Changing a nanobody against a Selenomonadales cytotoxin

The target is a cytotoxin from Selenomonadales, possibly just one domain: MPKISRSDKFIKELRKLVGKGVLTIEQVEKFLRLIEENPRHPSLRIKKIQGTADIFEASVNMSVRVSFQYIKPDTVYLRNIGEHDMTLKRP

The starting nanobody, numbered sequentially like the target: QVQLVESGGGLVQAGGSLRLACIASGRTDSLKAMAWFRQAPGKEREFVAAIALLIERTYYGESVKGRFTISRDNAKNTVYLQMNRLKPEDTAVYFCAAPPPYSFDGEEEEKYVFWGQGTQVTVSS

Here is the predicted structure of the unmutated complex.
């Protein structure tokens, strides 16, 4: 199972999205379980962010995305979480 | 190999506040949660609060909701329990606990394998 770490910015963004009502804590917990247990699950819709060497995007729900990196040997580093347009602008 | 050390216990009058701290050391990088339990004399150990460390989701026992706040300080591997509006019924030894590496939290004490030695909180009327 990968280790999961995250930026301080990720937590601040997560709190804002939950406060706006576009994201629930339960959705984030499901996302984290999928990343740990079944990272190839198609609902994650993982894709590389164009214009970056090693930053990827995954889906949490219909409108919310997470940008992340794989850090060897075993870490998924969560960078940003936001509504779709924001994660593409600030990967 | 995780060691937990509590601090901040003491004697306080009803209506007062205390802040407990739990410092984790050792192999803490795979811990997903930390929790507080308490045990009053002659009673079973009772769940107080837990925090999921990555996303800082918190859970509270019914008897402490609205009065106690669990939080963390990532820089120091420290979890806090802020206890406000204390009542004599809150008198207990408070224990910090953590589940095995990579395991999730819960209210059941059986999920927790690392335990501190406890800190006494006494609330006088």
């Amino acid at each position: 199972m990968p280790k999961i770490s995250r930026s301080d910015k990720f937590i601040k963004e997560l709190r804002k999205l939950v406060g706006k009502g576009v994201l629930t804590i339960e959705q984030v917990e499901k996302f984290l379980r999928l990343i740990e247990e079944n990272p190839r699950h198609p609902s994650l819709r993982i894709k590389k962010i164009q214009g970056t060497a090693d930053i990827f995007e995954a889906s949490v729900n219909m409108s919310v995305r997470v940008s992340f990196q794989y850090i060897k040997p075993d870490t998924v580093y969560l960078r940003n979480i936001g509504e779709h347009d924001m994660t593409l602008k600030r990967p | 190999q995780v060691q937990l050390v509590e601090s901040g216990g003491g004697l306080v009058q009803a209506g007062g506040s205390l802040r407990l701290a739990c410092i984790a050391s050792g192999r803490t990088d795979s811990l997903k949660a930390m929790a507080w339990f308490r045990q009053a004399p002659g009673k079973e150990r009772e769940f107080v609060a837990a925090i999921a460390l990555l996303i800082e989701r918190t859970y509270y026992g019914e008897s402490v909701k609205g009065r106690f706040t669990i939080s963390r300080d990532n820089a120091k591997n420290t979890v806090y329990l802020q206890m406000n509006r204390l009542k004599p019924e809150d008198t207990a030894v408070y224990f910090c606990a953590a589940p095995p590496p990579y395991s999730f939290d819960g209210e059941e004490e059986e999920k927790y394998v690392f335990w501190g030695q406890g800190t006494q909180v006494t609330v006088s009327s």

Every structure and shift in binding here is a computer's prediction, not a measurement.

1. Q: Would one anticipate a drop in predicted binding on changing the binder's leucine 54 to methionine, isoleucine 55 to phenylalanine and tyrosine 102 to tryptophan? A: Yes, weaker binding is predicted, and the model cannot place the variant reliably. In the starting design, CDR2 residues Leu54 and Ile55 cover greasy target side chains, including Ile4, Leu14 and Leu32. Longer or bulkier replacements may fit this surface poorly. The starting design remains the running best.

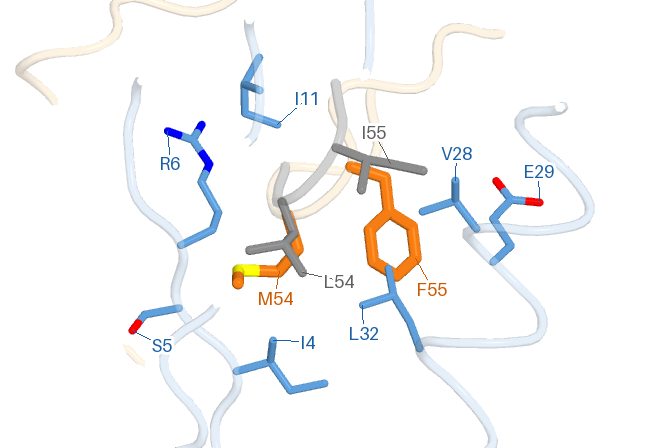
Leucine 54 to methionine and isoleucine 55 to phenylalanine, overlaid on the earlier pose, with old side chains gray, new ones orange and target residues, including Ile4, Ile11 and Leu32, blue. In every panel, a dashed line is a polar contact in that particular model; a bond that most other predictions lack is treated as absent in the text.

2. Q: If we change leucine 54 to glutamate, glutamate 56 to arginine and arginine 57 to methionine, do we lose predicted affinity? A: Yes, predicted affinity falls, and the pose is uncertain. The binder's Glu56 forms salt bridges with target Arg6 and Arg15, which an arginine would probably repel. A charge at 54 also seems ill suited to hydrophobic neighbours.

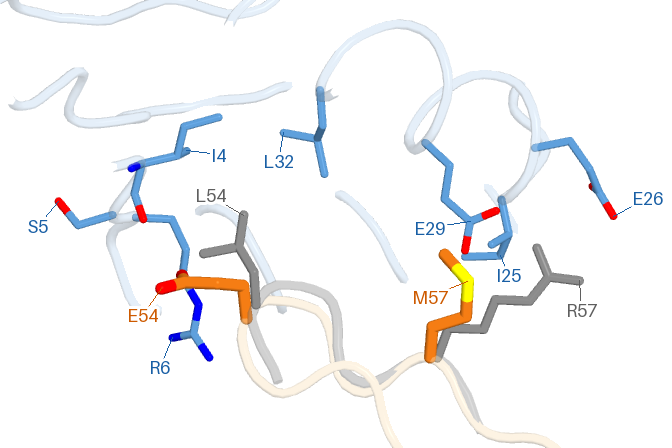
Leucine 54 to glutamate and arginine 57 to methionine, overlaid on the earlier pose, with target Arg6, Ile25 and Glu29.

3. Q: Is changing arginine 57 to tyrosine and tyrosine 102 to phenylalanine likely to strengthen binding? A: Yes, the model predicts so. Tyr57 gives up the arginine's salt bridge to target Glu29 but still rests against Ile25. In CDR3, Phe102 reaches target Met1, where the tyrosine had no lasting contact. Either ring may supply useful nonpolar contact, and both carry forward in the new running best.

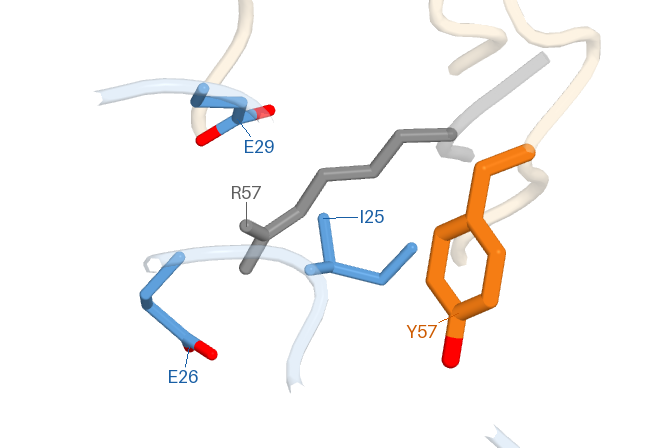
Arginine 57 to tyrosine, with target Ile25, Glu26 and Glu29.

4. Q: Should I expect changing isoleucine 55 to valine and phenylalanine 104 to valine to boost binding? A: No, expect a steep decline, with no trustworthy pose. In the running best, Ile55 nestles among target Ile11, Leu14 and Val28, while Phe104 lies against Glu29, Leu32 and Arg33. Shrinking both together may leave too much of this surface uncovered.

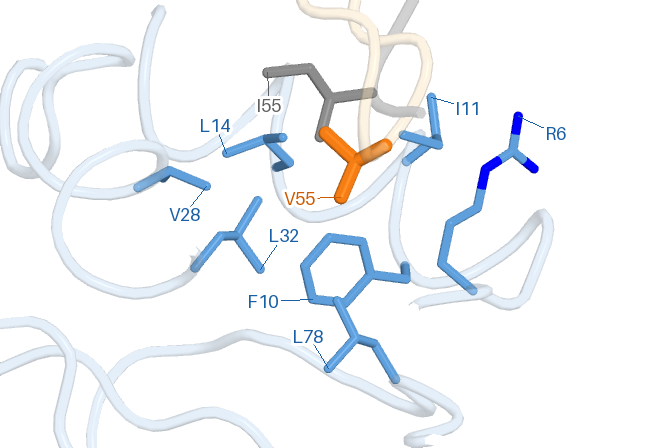
Isoleucine 55 to valine, with target Ile11, Leu14 and Val28.

5. Q: Would you expect changing tyrosine 57 to glutamate, phenylalanine 102 to valine and aspartate 105 to asparagine to loosen the binder's hold? A: Yes, the modelled hold loosens. Glu57 and Val102 still meet target Ile25 and Met1, respectively, and Asn105 removes a negative charge near target Glu29. However, the binder's Ile55 loses target Ile11, and its Phe104 loses Arg33. The lost packing may outweigh any relief from repulsion.

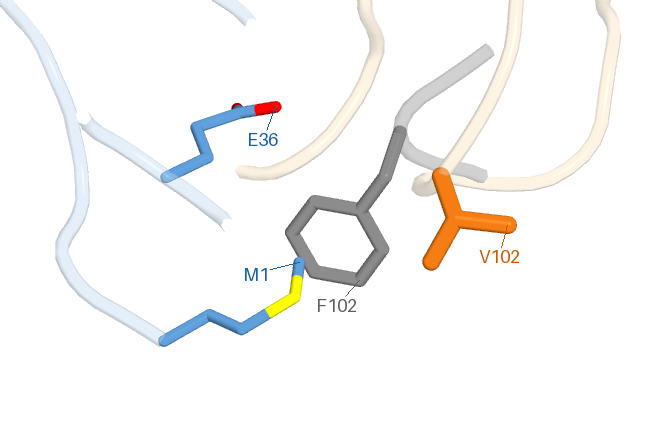
Phenylalanine 102 to valine, with target Met1 and Glu36.

6. Q: Would one anticipate poorer predicted binding than the running best's after changing lysine 32 to proline and tyrosine 59 to arginine? A: Yes, poorer binding is expected, and the variant's placement is unclear. Lys32, in CDR1, pairs with target Glu36, and the binder's Tyr59 hydrogen-bonds to target Glu29. Proline cannot form that salt bridge and may also distort the loop.

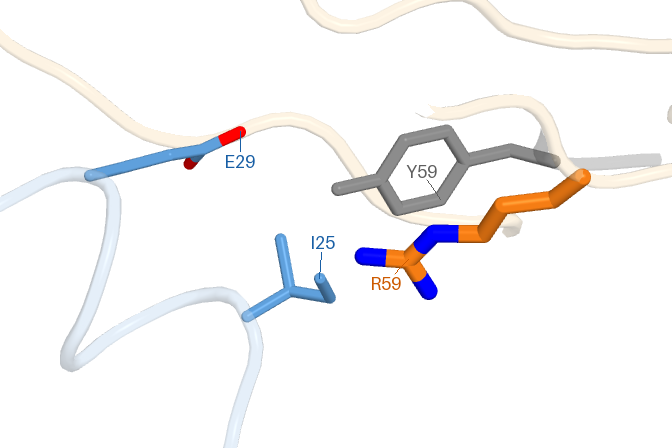
Tyrosine 59 to arginine, with target Ile25 and Glu29.

7. Q: If we change proline 101 to arginine, do we lose predicted affinity? A: No, the prediction is a large gain. The proline had no stable contact, whereas Arg101 forms a salt bridge with target Glu37 and lies against Arg33 despite their like charges. The binder's Phe102 leaves target Met1 for Ile4 and Leu32 and gains a backbone hydrogen bond to Arg33, which Phe104 releases. This lone change earns the credit, probably through both charge pairing and a resettled CDR3, and joins the running best.

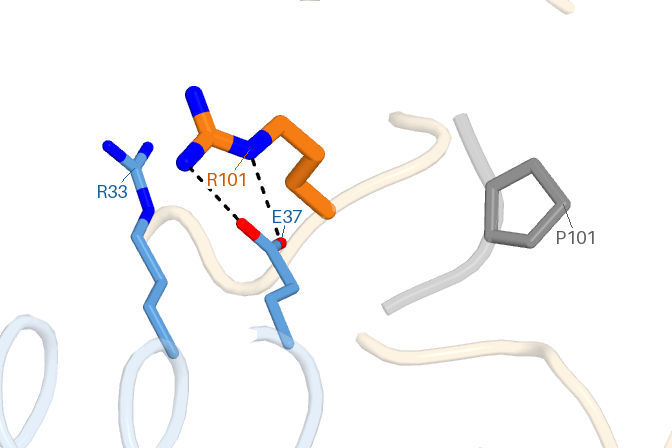
Proline 101 to arginine, with target Arg33 and Glu37 and the old binder overlaid on the new pose.

8. Q: Is changing arginine 101 to lysine, phenylalanine 102 to tyrosine and phenylalanine 104 to tyrosine likely to strengthen binding? A: No, the model expects it to weaken. Lys101 keeps the bridge to target Glu37 but no longer leans on Arg33. Tyr102 keeps its neighbours but loses the backbone bond to Arg33. Tyr104 trades target Ile25, Val28 and Leu32 for polar Glu26 and Arg33. Preserving charge and ring shape is apparently not enough.

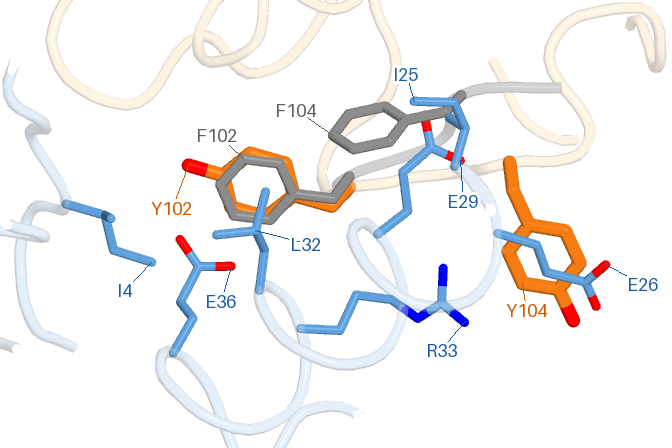
Phenylalanine 102 to tyrosine and phenylalanine 104 to tyrosine, with target Ile4, Glu29, Leu32 and Arg33.

9. Q: Should I expect changing serine 103 to threonine and glycine 106 to valine to boost binding? A: No, expect a sharp decline. Ser103 only grazes target Glu29 and Arg33, Thr103 grazes Glu29, and position 106 has no persistent contact either way. Yet the binder's Arg101 and Phe102 stop packing against target Arg33, and Phe102 also leaves Ile4. The branched side chains may disturb the loop's shape.

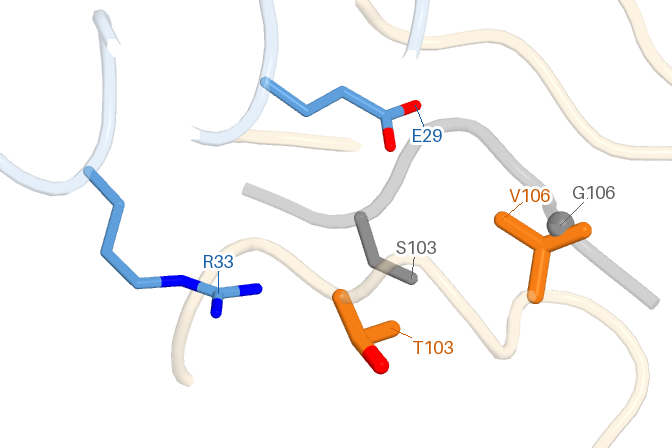
Serine 103 to threonine and glycine 106 to valine, with target Glu29 and Arg33.

10. Q: Would you expect changing tyrosine 57 to valine, arginine 101 to glycine and phenylalanine 102 to isoleucine to loosen the hold? A: Yes, the predicted hold is much looser. Val57 still touches target Ile25, but Gly101 forfeits the Glu37 salt bridge, and Ile102 retains only Glu36, losing Ile4, Leu32 and Arg33. The binder's Phe104 also sheds contacts, so the damage probably lies mainly in CDR3.

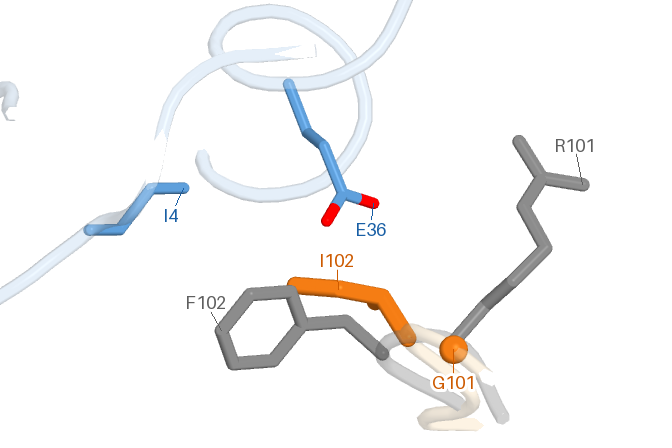
Arginine 101 to glycine and phenylalanine 102 to isoleucine, with target Ile4 and Glu36 and the old binder overlaid on the new pose.

11. Q: Would one anticipate a drop in computed binding from changing lysine 32 to glycine, isoleucine 55 to phenylalanine and tyrosine 59 to tryptophan? A: Yes, far weaker binding is predicted, and no dependable pose emerges. Glycine removes the charge that paired with target Glu36, and a ring at 55 may crowd the spot beside target Ile11. Tyr59 only brushed target Ile25, which says little about tryptophan's effect.

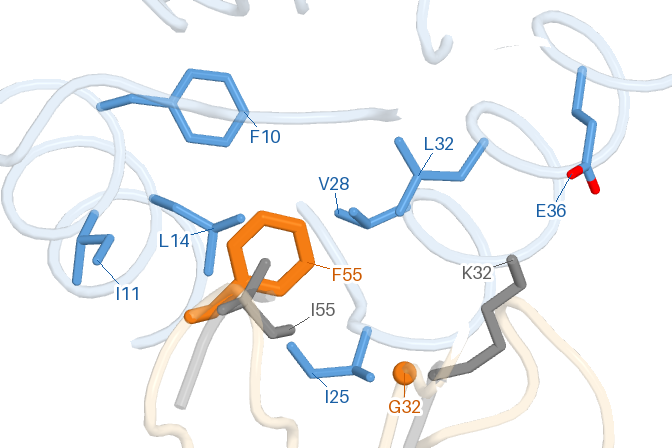
Isoleucine 55 to phenylalanine and lysine 32 to glycine, with target Ile11, Leu14 and Glu36.

12. Q: If we change proline 99 to leucine, proline 100 to threonine and phenylalanine 104 to threonine, do we lose predicted affinity? A: No, we gain it in the model. Neither proline held a steady contact, nor does Leu99, and Thr100 just skims target Glu36. Thr104 touches target Glu26, surrendering the ring's contacts with Ile25, Val28, Glu29 and Leu32. Meanwhile the binder's Ile55 gains target Ile25, and Arg101 packs against Glu37. Removing the prolines may let CDR3 settle better, though no change is isolated. All three enter the running best.

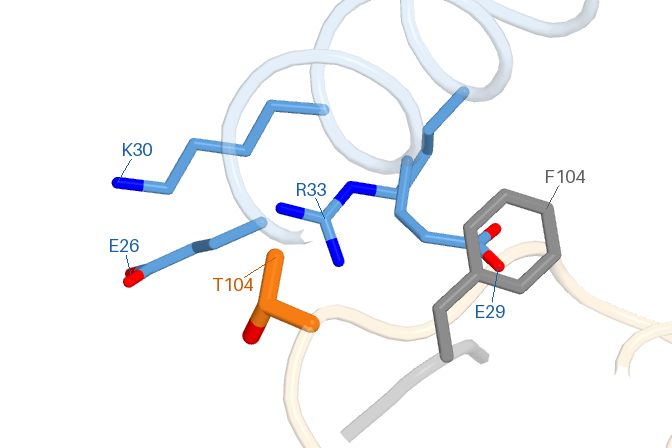
Phenylalanine 104 to threonine, with target Glu26, Glu29 and Arg33 and the old binder overlaid on the new pose.

13. Q: Is changing lysine 32 to glutamine, glutamate 56 to lysine and threonine 104 to histidine likely to strengthen binding? A: No, it is predicted to weaken it greatly. Gln32 loses the salt bridge to target Glu36, Lys56 loses those to Arg6 and Arg15, and His104 scarcely reaches Glu26. The binder shifts, pulling its Leu54 off target Ser5 and Arg6. New contacts from its Ile55 and Tyr57 seem not to make up for the missing charge pairs.

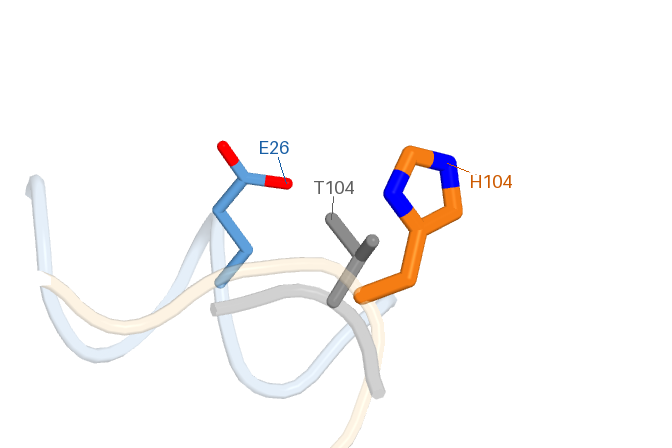
Threonine 104 to histidine, with target Glu26 and the old binder overlaid on the new pose.

14. Q: Should I expect changing methionine 34 to valine, alanine 52 to leucine and glycine 106 to valine to boost binding? A: Yes, a boost is predicted. Positions 34 and 106 stay clear of the target, while Leu52 presses against target Glu29, which alanine hardly reached. The binder's Phe102 also gains Glu29, Ser103 makes a backbone hydrogen bond to it, and Thr104 reaches target Ile25. A closer fit around Glu29 may explain the gain, and all three changes join the running best. Val106 is tolerated here, casting suspicion on Thr103 in variant 9, although the backgrounds differ.

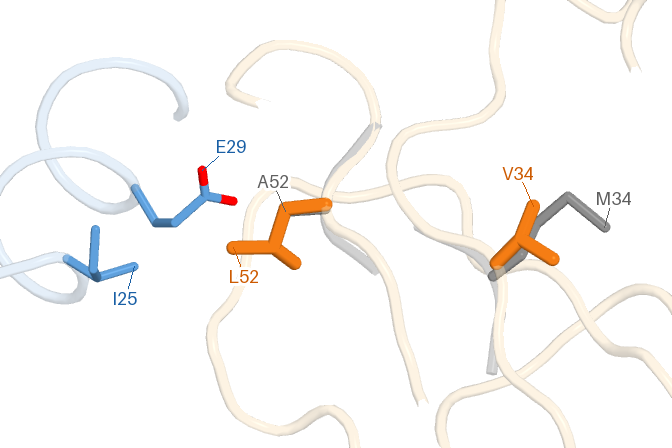
Alanine 52 to leucine and methionine 34 to valine, with target Ile25 and Glu29.

15. Q: Would you expect changing isoleucine 55 to leucine and serine 103 to glycine to loosen the hold? A: No, the computed hold is about the same. Leu55 keeps target Leu14, Ile25 and Val28, exchanging Ile11 for Glu29 and Leu32. Gly103 preserves the backbone bond to Glu29, which needs no side chain. The binder's Phe102 and Thr104 lose some contacts, so gains and losses may cancel. The running best stays as it is.

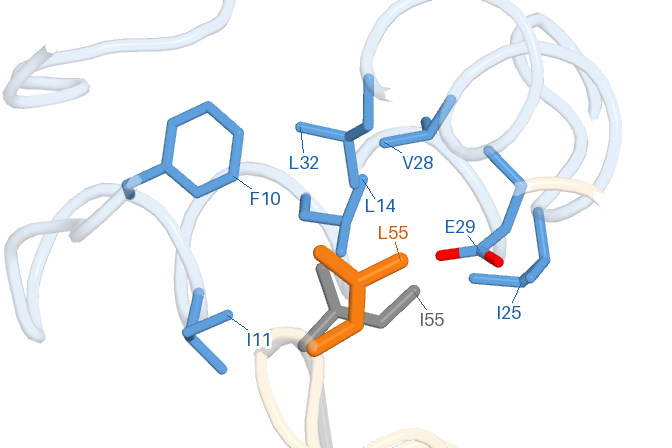
Isoleucine 55 to leucine, with target Ile11, Leu14, Val28 and Leu32.

16. Q: Would one anticipate poorer modelled binding after changing leucine 52 to tyrosine, leucine 54 to valine and tyrosine 57 to lysine? A: Yes, much poorer binding is expected, with the pose in doubt. Tyrosine may be too large against target Glu29, valine too short to span Ile4 and Leu32, and lysine a poorer cover for Ile25. These possibilities cannot be separated.

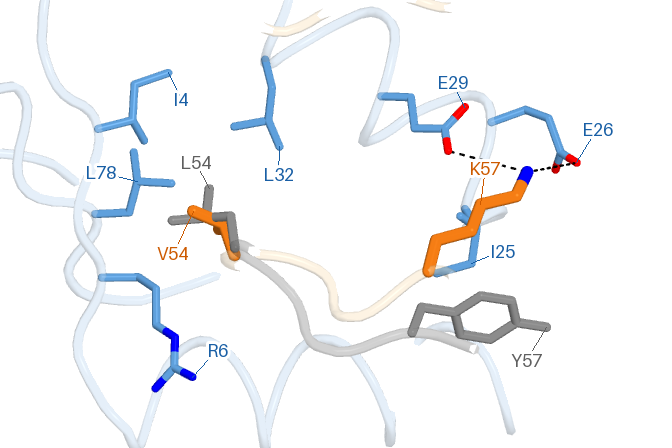
Leucine 54 to valine and tyrosine 57 to lysine, with target Ile4, Ile25 and Leu32.

17. Q: If we change aspartate 29 to phenylalanine, leucine 54 to arginine and tyrosine 57 to arginine, do we lose predicted affinity? A: Yes, predicted affinity falls steeply, and the model finds no convincing placement. The binder's Asp29 pairs with target Lys3, which phenylalanine cannot do. Arg54 would put a positive charge beside target Arg6 and hydrophobic Ile4 and Leu32, while Arg57 gives up the ring against Ile25.

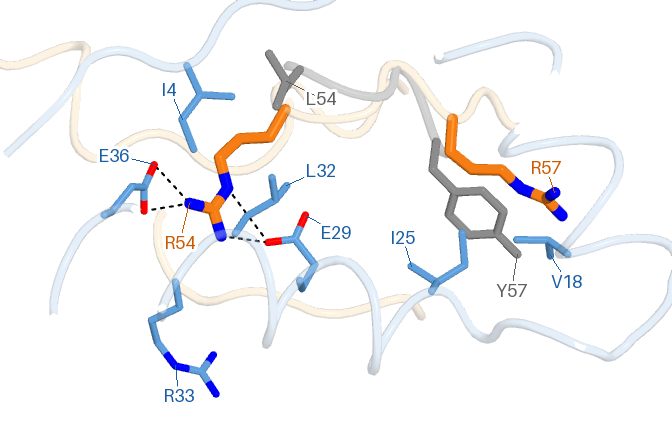
Leucine 54 to arginine and tyrosine 57 to arginine, with target Ile4, Ile25, Glu29 and Leu32.

The best design overall is variant 14, which also carries the changes from variants 3, 7 and 12. It is predicted to bind far better than the start, with a confidently modelled interface.

Its sequence: QVQLVESGGGLVQAGGSLRLACIASGRTDSLKAVAWFRQAPGKEREFVAAILLLIEYTYYGESVKGRFTISRDNAKNTVYLQMNRLKPEDTAVYFCAALTRFSTDVEEEEKYVFWGQGTQVTVSS

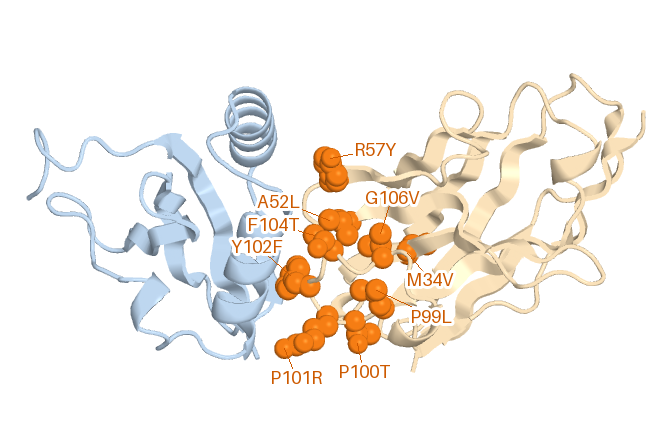
The final complex, with the target pale blue, the binder pale orange and side chains that differ from the start as orange spheres.

The predictions favor a binder that covers this target's hydrophobic patch with well-sized side chains. In CDR2, that means leucine at 54 against target Ile4 and Leu32, isoleucine or leucine at 55 against Leu14, Ile25 and Val28, tyrosine at 57 over Ile25, and leucine at 52 against Glu29. In CDR3, they favor phenylalanine at 102 against target Ile4, Leu32 and Arg33, serine or glycine at 103 for a backbone bond to Glu29, and threonine at 104, together with replacement of the prolines at 99 and 100.

Around the patch, they favor complementary charges: the binder's Asp29 with target Lys3, Lys32 with Glu36, Glu56 with Arg6, and Arg101 with Glu37. Arg101 has the clearest support, as the only change tested alone. The predictions argue against replacing Leu54, especially with a charge, putting phenylalanine or valine at 55, placing a positive charge at 56, or removing Lys32, though each of these warnings comes from variants with several changes.